The target is a DUF7446 family protein from Enterobacterales.

Target sequence: MANPITLGYSPLTGKIYAGRSKPAKGMAEGVRIFTADKFDVTDQAIGIVADKLAHDGKPIKWIYVDGRVMTLSVVITEPQQEAHHIVKG

Starting binder: HRFLNSPELAAYMYGILVRAKESGSEEVVKEDMKELKKLMPLHVNGYLEVMEEEIIKMKKEGKSVEESFNILIDLDENIPPDPSVTMKRQ

Co-folded model of the target and the binder:
């Protein structure tokens, strides 16, 4: 049985891990556990998502089962230009 | 409406372990976990249920608070939450 690659967020450490996973027997439905080495991909994952959102040009939205909405968006802010001209003193 | 960040969650879980040890009661653990769920995103409810089960197990085994907390950290790193079970993408 080939165990799929899973990305997971570790709430206690704040890291995102990647690794092979399987369903966790004897635990709640939908719970998975990493089966082998896992790798901290926090910065890489965040950067890739940010790049994708910047290219797509639109936010991603999710609707929770209780009706709340989560929105993920990226804003790239231009550096402030000096007041239209280079002013000496 | 902000959720607990990682240090706040760690402190909260440590407190749950202390109360579990002091009270000797599974019901105290279950009530504490119920309150914790209110402070976390819905997509981690499955993760929190696993944490609850392990806390109760370790309490029955008589583990110290410090050992129990280290076990929770190890477990946390190995259980990826799946947000797709509690949210639908538009």
């Amino acid at each position: 049985m080939a165990n799929p690659i899973t990305l997971g967020y570790s709430p206690l450490t704040g890291k995102i891990y990647a690794g092979r996973s399987k369903p966790a027997k004897g635990m709640a439905e939908g719970v998975r556990i990493f089966t082998a080495d896992k790798f901290d991909v926090t910065d890489q994952a965040i950067g890739i998502v940010a790049d994708k959102l910047a290219h797509d040009g639109k936010p991603i939205k999710w609707i929770y089962v209780d009706g709340r909405v989560m929105t993920l968006s990226v804003v790239i802010t231009e550096p402030q230009q000096e007041a239209h001209h280079i002013v000496k003193g | 409406h902000r959720f607990l960040n990682s240090p706040e969650l760690a402190a909260y879980m440590y407190g749950i372990l202390v109360r579990a040890k002091e009270s000797g009661s599974e019901e105290v653990v279950k009530e504490d976990m119920k309150e914790l769920k209110k402070l976390m995103p819905l997509h981690v409810n499955g993760y929190l249920e696993v944490m609850e089960e392990e806390i109760i197990k370790m309490k029955k085994e008589g583990k110290s608070v410090e050992e129990s907390f280290n076990i929770l950290i190890d477990l946390d790193e190995n259980i990826p939450p799946d947000p797709s079970v509690t949210m639908k993408r538009q």

All structures and binding outcomes described here are computed predictions, and none comes from an experiment.

The first step is N78K. Binder N78, in helix 4, makes a backbone hydrogen bond with target F34 and also hydrogen-bonds to target K38. The variant is predicted to bind worse, and the starting design remains the parent. No reliable pose emerges, but placing a positive charge near K38 is a plausible cost.

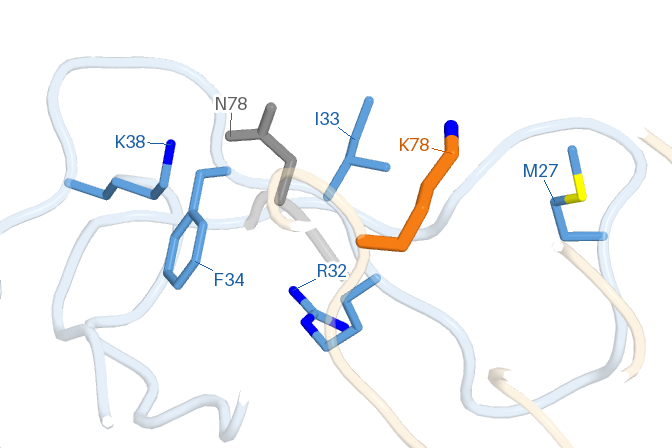
N78K near target F34 and K38, with the old side chain gray, the new one orange and target residues blue. Only one of the repeated predictions is pictured each time, with dashes for its possible hydrogen bonds; the text counts only contacts that most of the models share.

L9D changes a leucine in binder helix 1 that packs against target P11 and L12. Predicted binding is much weaker. The complex cannot be modelled with confidence; aspartate presumably pays to shed its water against this nonpolar loop and gains little in return.

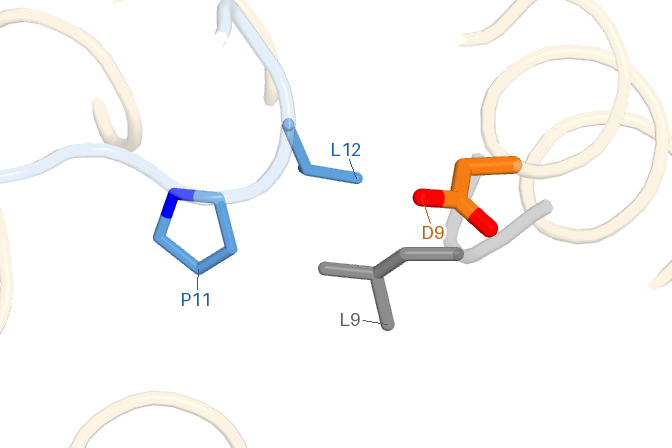
L9D beside target P11 and L12.

The next position along the helix, A10, only grazes target L12. A10S leaves predicted binding about the same and is not kept. The serine hydrogen-bonds to the L12 backbone, a gain perhaps offset by desolvating its hydroxyl.

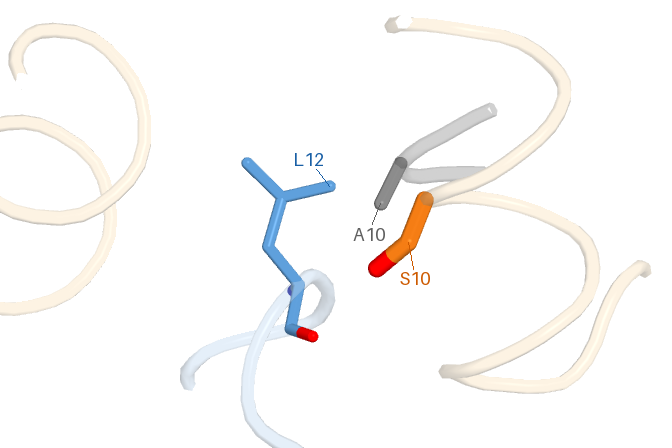
A10S beside target L12.

E77G and N78Q come together in helix 4, where E77 rests against target T13 and Y17, and N78 bonds to target F34 and K38. The pair is predicted to be damaging. No dependable pose results. Glycine may loosen the helix end, but the effects of the two replacements cannot be separated here.

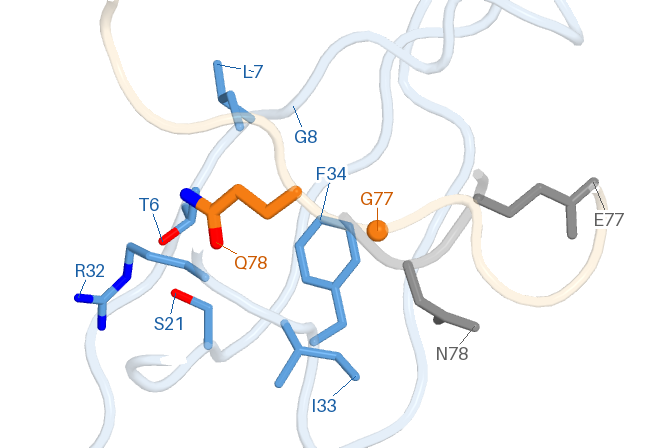
E77G and N78Q laid onto the parent's pose, near target R32, I33 and F34.

L9F and E77F put aromatic rings in place of the leucine on target P11 and L12 and the glutamate on target T13 and Y17. This variant is predicted to bind worse. Its placement is uncertain, and either ring could be too bulky for its site.

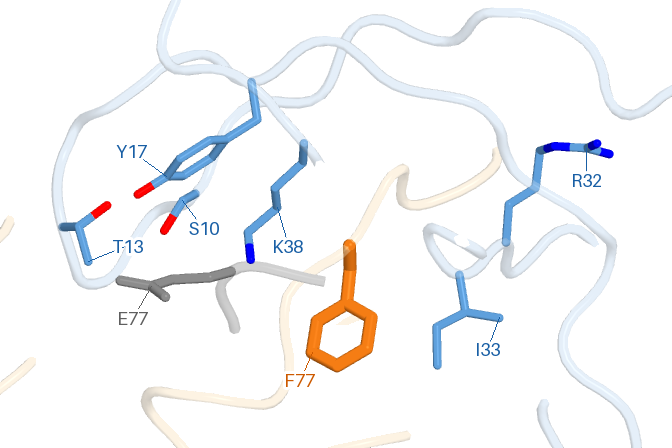
E77F laid onto the parent's pose, near target T13, Y17 and K38.

The next step combines S6N and R89D. Binder S6, in helix 1, hydrogen-bonds to the backbone of target P11 and G14, while R89, in strand 2, lies against target I60 and W62. Predicted binding is weaker, with no trustworthy pose. Asparagine may fit the loop backbone poorly, or aspartate may miss the packing that arginine's long chain provides.

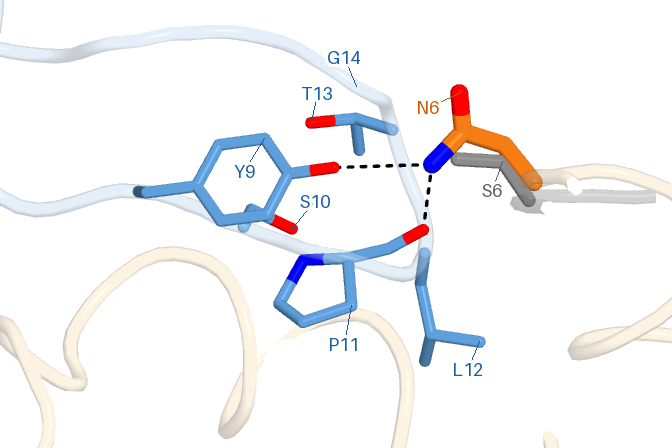
S6N beside the target segment from Y9 to G14.

L9A trims the binder leucine that covers target P11 and L12. The replacement is predicted to be severely damaging, and the binder has no well-defined position. Since alanine adds no charge, this result and L9D together suggest that the leucine's nonpolar packing is itself what matters.

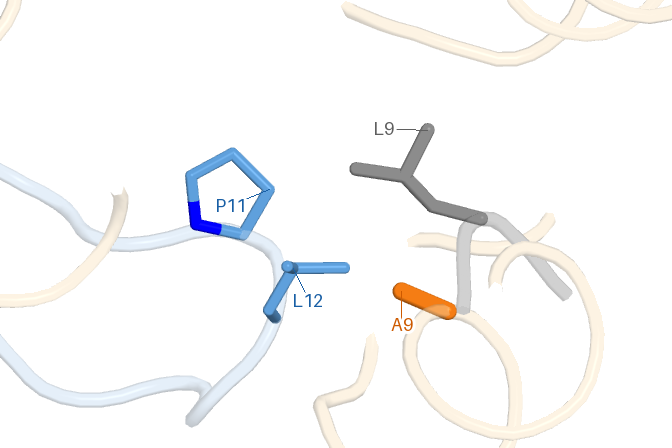
L9A beside target P11 and L12.

E77Y replaces the binder glutamate lying on target T13 and Y17. It is predicted to be tolerated, with no clear gain, and the parent stays. The pose shifts: tyrosine packs against target V31 and makes a backbone hydrogen bond with target Y9. Binder M51 and V85 reach target L12 and Y64, respectively, while binder D76 loses target S10 and binder L42 loses target D66. These exchanges appear to cancel.

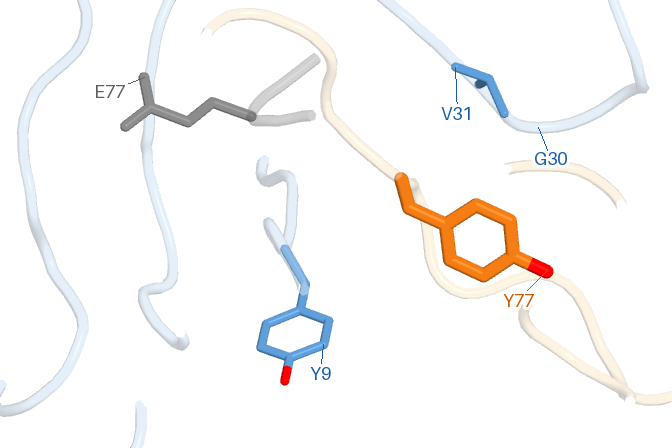
E77Y with the parent laid onto the new pose, near target Y9, G30 and V31.

L42P alters a helix 3 residue that packs against target Y64 and D66. The variant is predicted to bind better and becomes the parent. Proline makes only slight contact with target R68, but new hydrogen bonds appear elsewhere, from binder S6 to target Y9 and between the backbones of binder D82 and target G30. The benefit may therefore be indirect, with proline's restricted backbone adjusting how the binder sits.

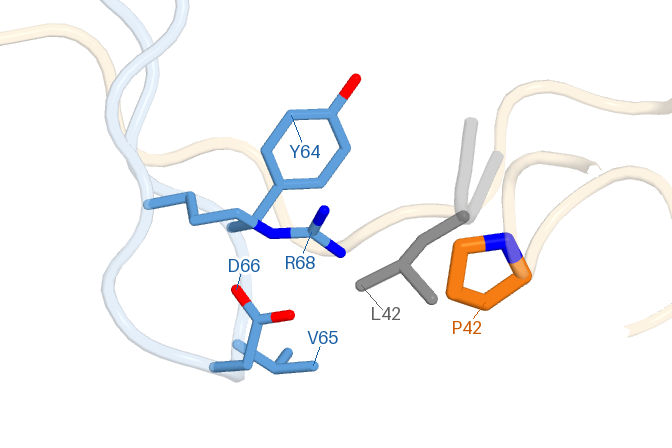
L42P near target Y64, D66 and R68.

L72I and T86R change two residues with only light contacts in this parent: L72 in helix 4 brushes target L12, and T86, just before strand 2, brushes target I63, Y64 and V65. Predicted binding is far weaker, and no convincing pose is found. Such faint contacts do not explain the loss, although a β-branched residue could strain the helix or arginine could crowd the strand pairing.

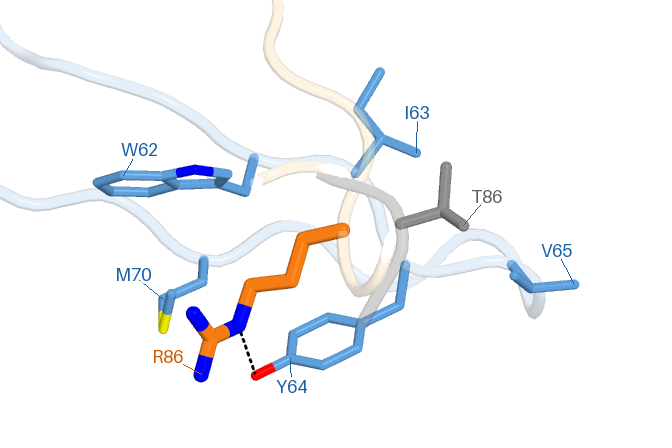
T86R near target I63, Y64 and V65.

N78Q is now tried alone, lengthening the binder residue that bonds to target F34 and K38. It is predicted to bind much worse than the parent. The model gives no firm pose; possibly this parent cannot readily accommodate the extra methylene.

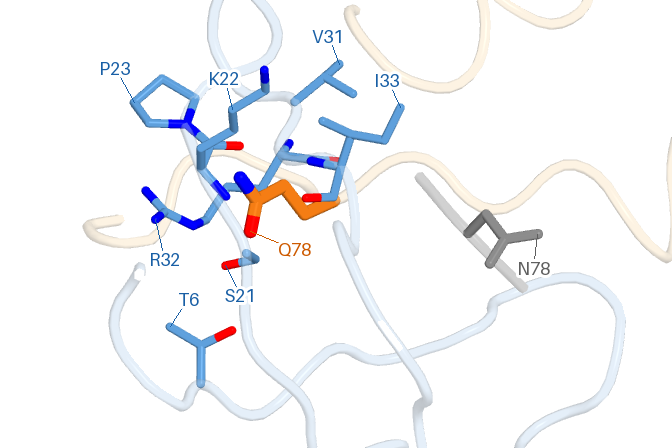
N78Q laid onto the parent's pose, near target V31, R32 and I33.

P80S falls in binder strand 1, where proline packs against target G8, R32 and F34 and shares a backbone hydrogen bond with R32. The replacement is predicted to be highly advantageous and is carried forward with L42P. Serine keeps the G8 contact and the R32 bond. Nearby, binder D76 now bonds to target S10 through its backbone instead of its side chain, and gains hydrogen bonds to target T13. Removing the rigid ring probably lets the strand and the preceding helix settle more comfortably.

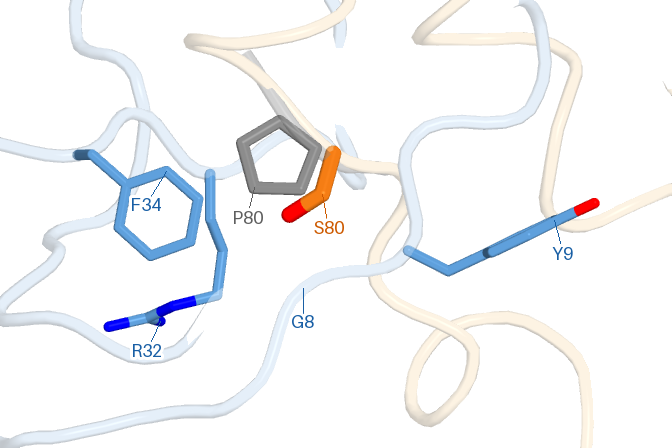
P80S near target G8, Y9, R32 and F34.

K88R exchanges basic residues in binder strand 2, at a position that pairs through its backbone with target I63. Predicted binding is essentially unchanged, so lysine stays. Arginine makes the same bond, as expected for an interaction that does not involve the side chain.

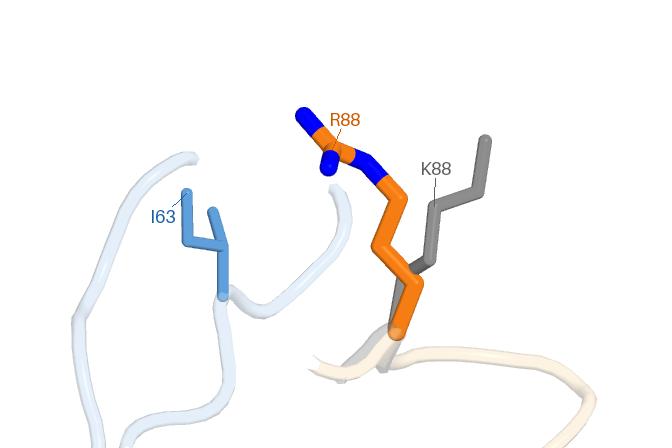
K88R beside target I63.

N78Q returns in the parent carrying S80, where binder N78 still bonds to target F34 and K38. This time it is predicted to be tolerated, though it is not adopted. Glutamine keeps the F34 backbone bond and loses K38, while binder E77 gains hydrogen bonds to target Y17 and K38. The more pliable serine at position 80 may permit this compensation, which shows how a replacement's effect can depend on its background.

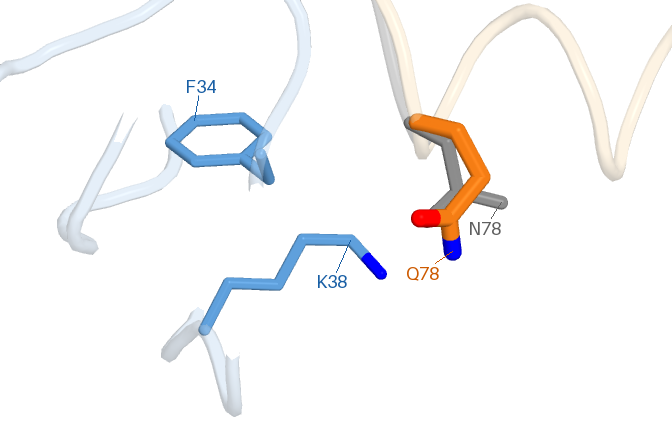
N78Q near target F34 and K38.

P81L replaces the remaining strand 1 proline, which sits against target P11. The variant is predicted to bind worse. Leucine packs on target V31 instead, and binder I79 loses its contacts with target V31 and I33. New contacts from binder S80 to target F34 and from binder V85 to target E29 apparently do not make up for the disturbed hydrophobic packing.

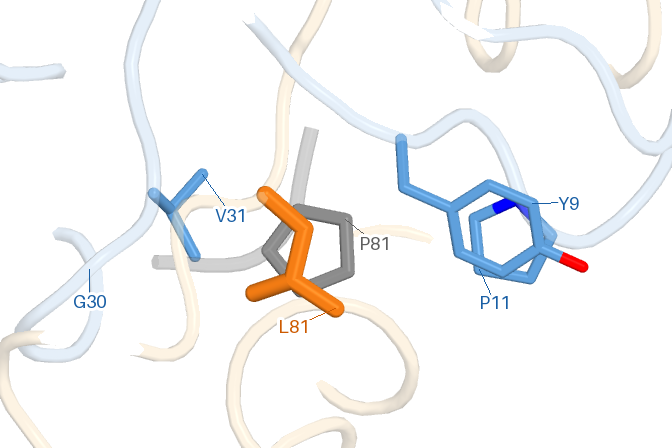
P81L near target P11, G30 and V31.

H43D and V44F change neighbors in helix 3. H43 packs against target Y64, while V44 has no consistent contact with the target. Predicted binding is stronger, and both replacements are kept. Aspartate only skims target G30 and Y64, whereas phenylalanine packs against target Y9 and P11. Binder D76 regains its side-chain bond to target S10 and touches P11, giving up its backbone bond to S10 and its bond to the T13 backbone. Contact with target T13 is also lost by binder I73 and gained by E77. Added aromatic packing is a likely contributor, but neither replacement is tested alone.

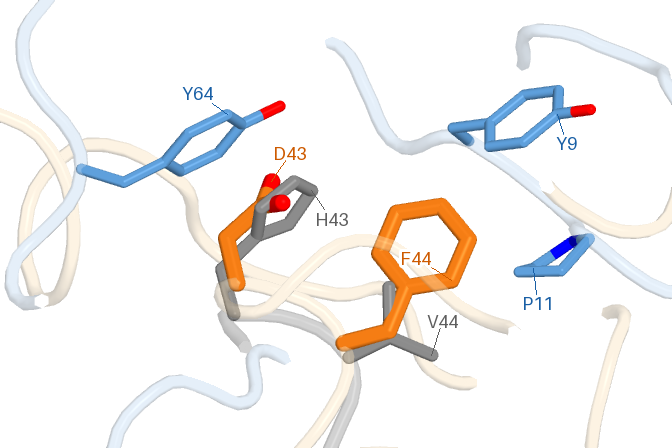
H43D and V44F near target Y9, P11 and Y64.

The best design overall carries L42P, H43D, V44F and P80S. It is predicted to bind far better than the starting design, and its interface is modelled with confidence.

Final binder: HRFLNSPELAAYMYGILVRAKESGSEEVVKEDMKELKKLMPPDFNGYLEVMEEEIIKMKKEGKSVEESFNILIDLDENISPDPSVTMKRQ

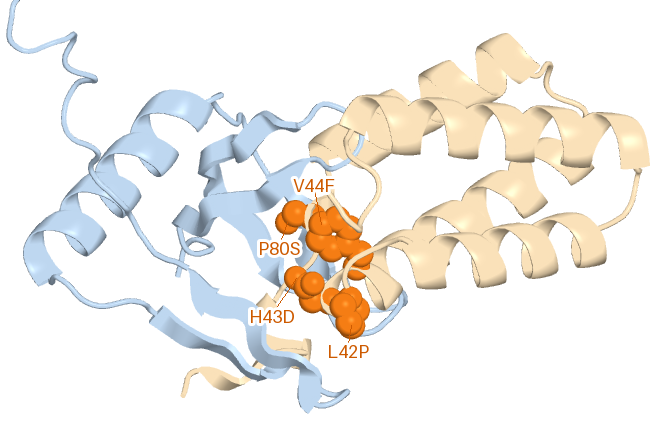
The final complex, with the target pale blue, the binder pale orange and the side chains that differ from the start as orange spheres.

The predictions favor a binder that surrounds target P11 and L12 with nonpolar side chains. Leucine at binder position 9 has the clearest support, joined in the model by M13, F44, Y47, I73 and P81. Polar binder residues line this patch: S6 bonds to target Y9 and the loop backbone, D76 to target S10, and N78 to target K38.

Two stretches of backbone pairing complete the modelled interface. Binder residues 78 to 82 follow target F34, R32 and G30, with serine favored over proline at 80, I79 covering target V31 and I33, and D82 forming a salt bridge with target R32. Binder residues 86 to 90 pair with target V65, I63 and K61, while the long side chains of M87 and R89 lie against target W62. Between lysine and arginine at binder position 88 there is little to choose, and proline is preferred to leucine at 42.

The predictions argue against shrinking or charging binder position 9, placing lysine at 78 and replacing P81 with leucine. Glutamine at 78 is tolerated only in the design carrying S80, and an extra hydrogen bond at the margin, as with A10S, need not improve predicted binding.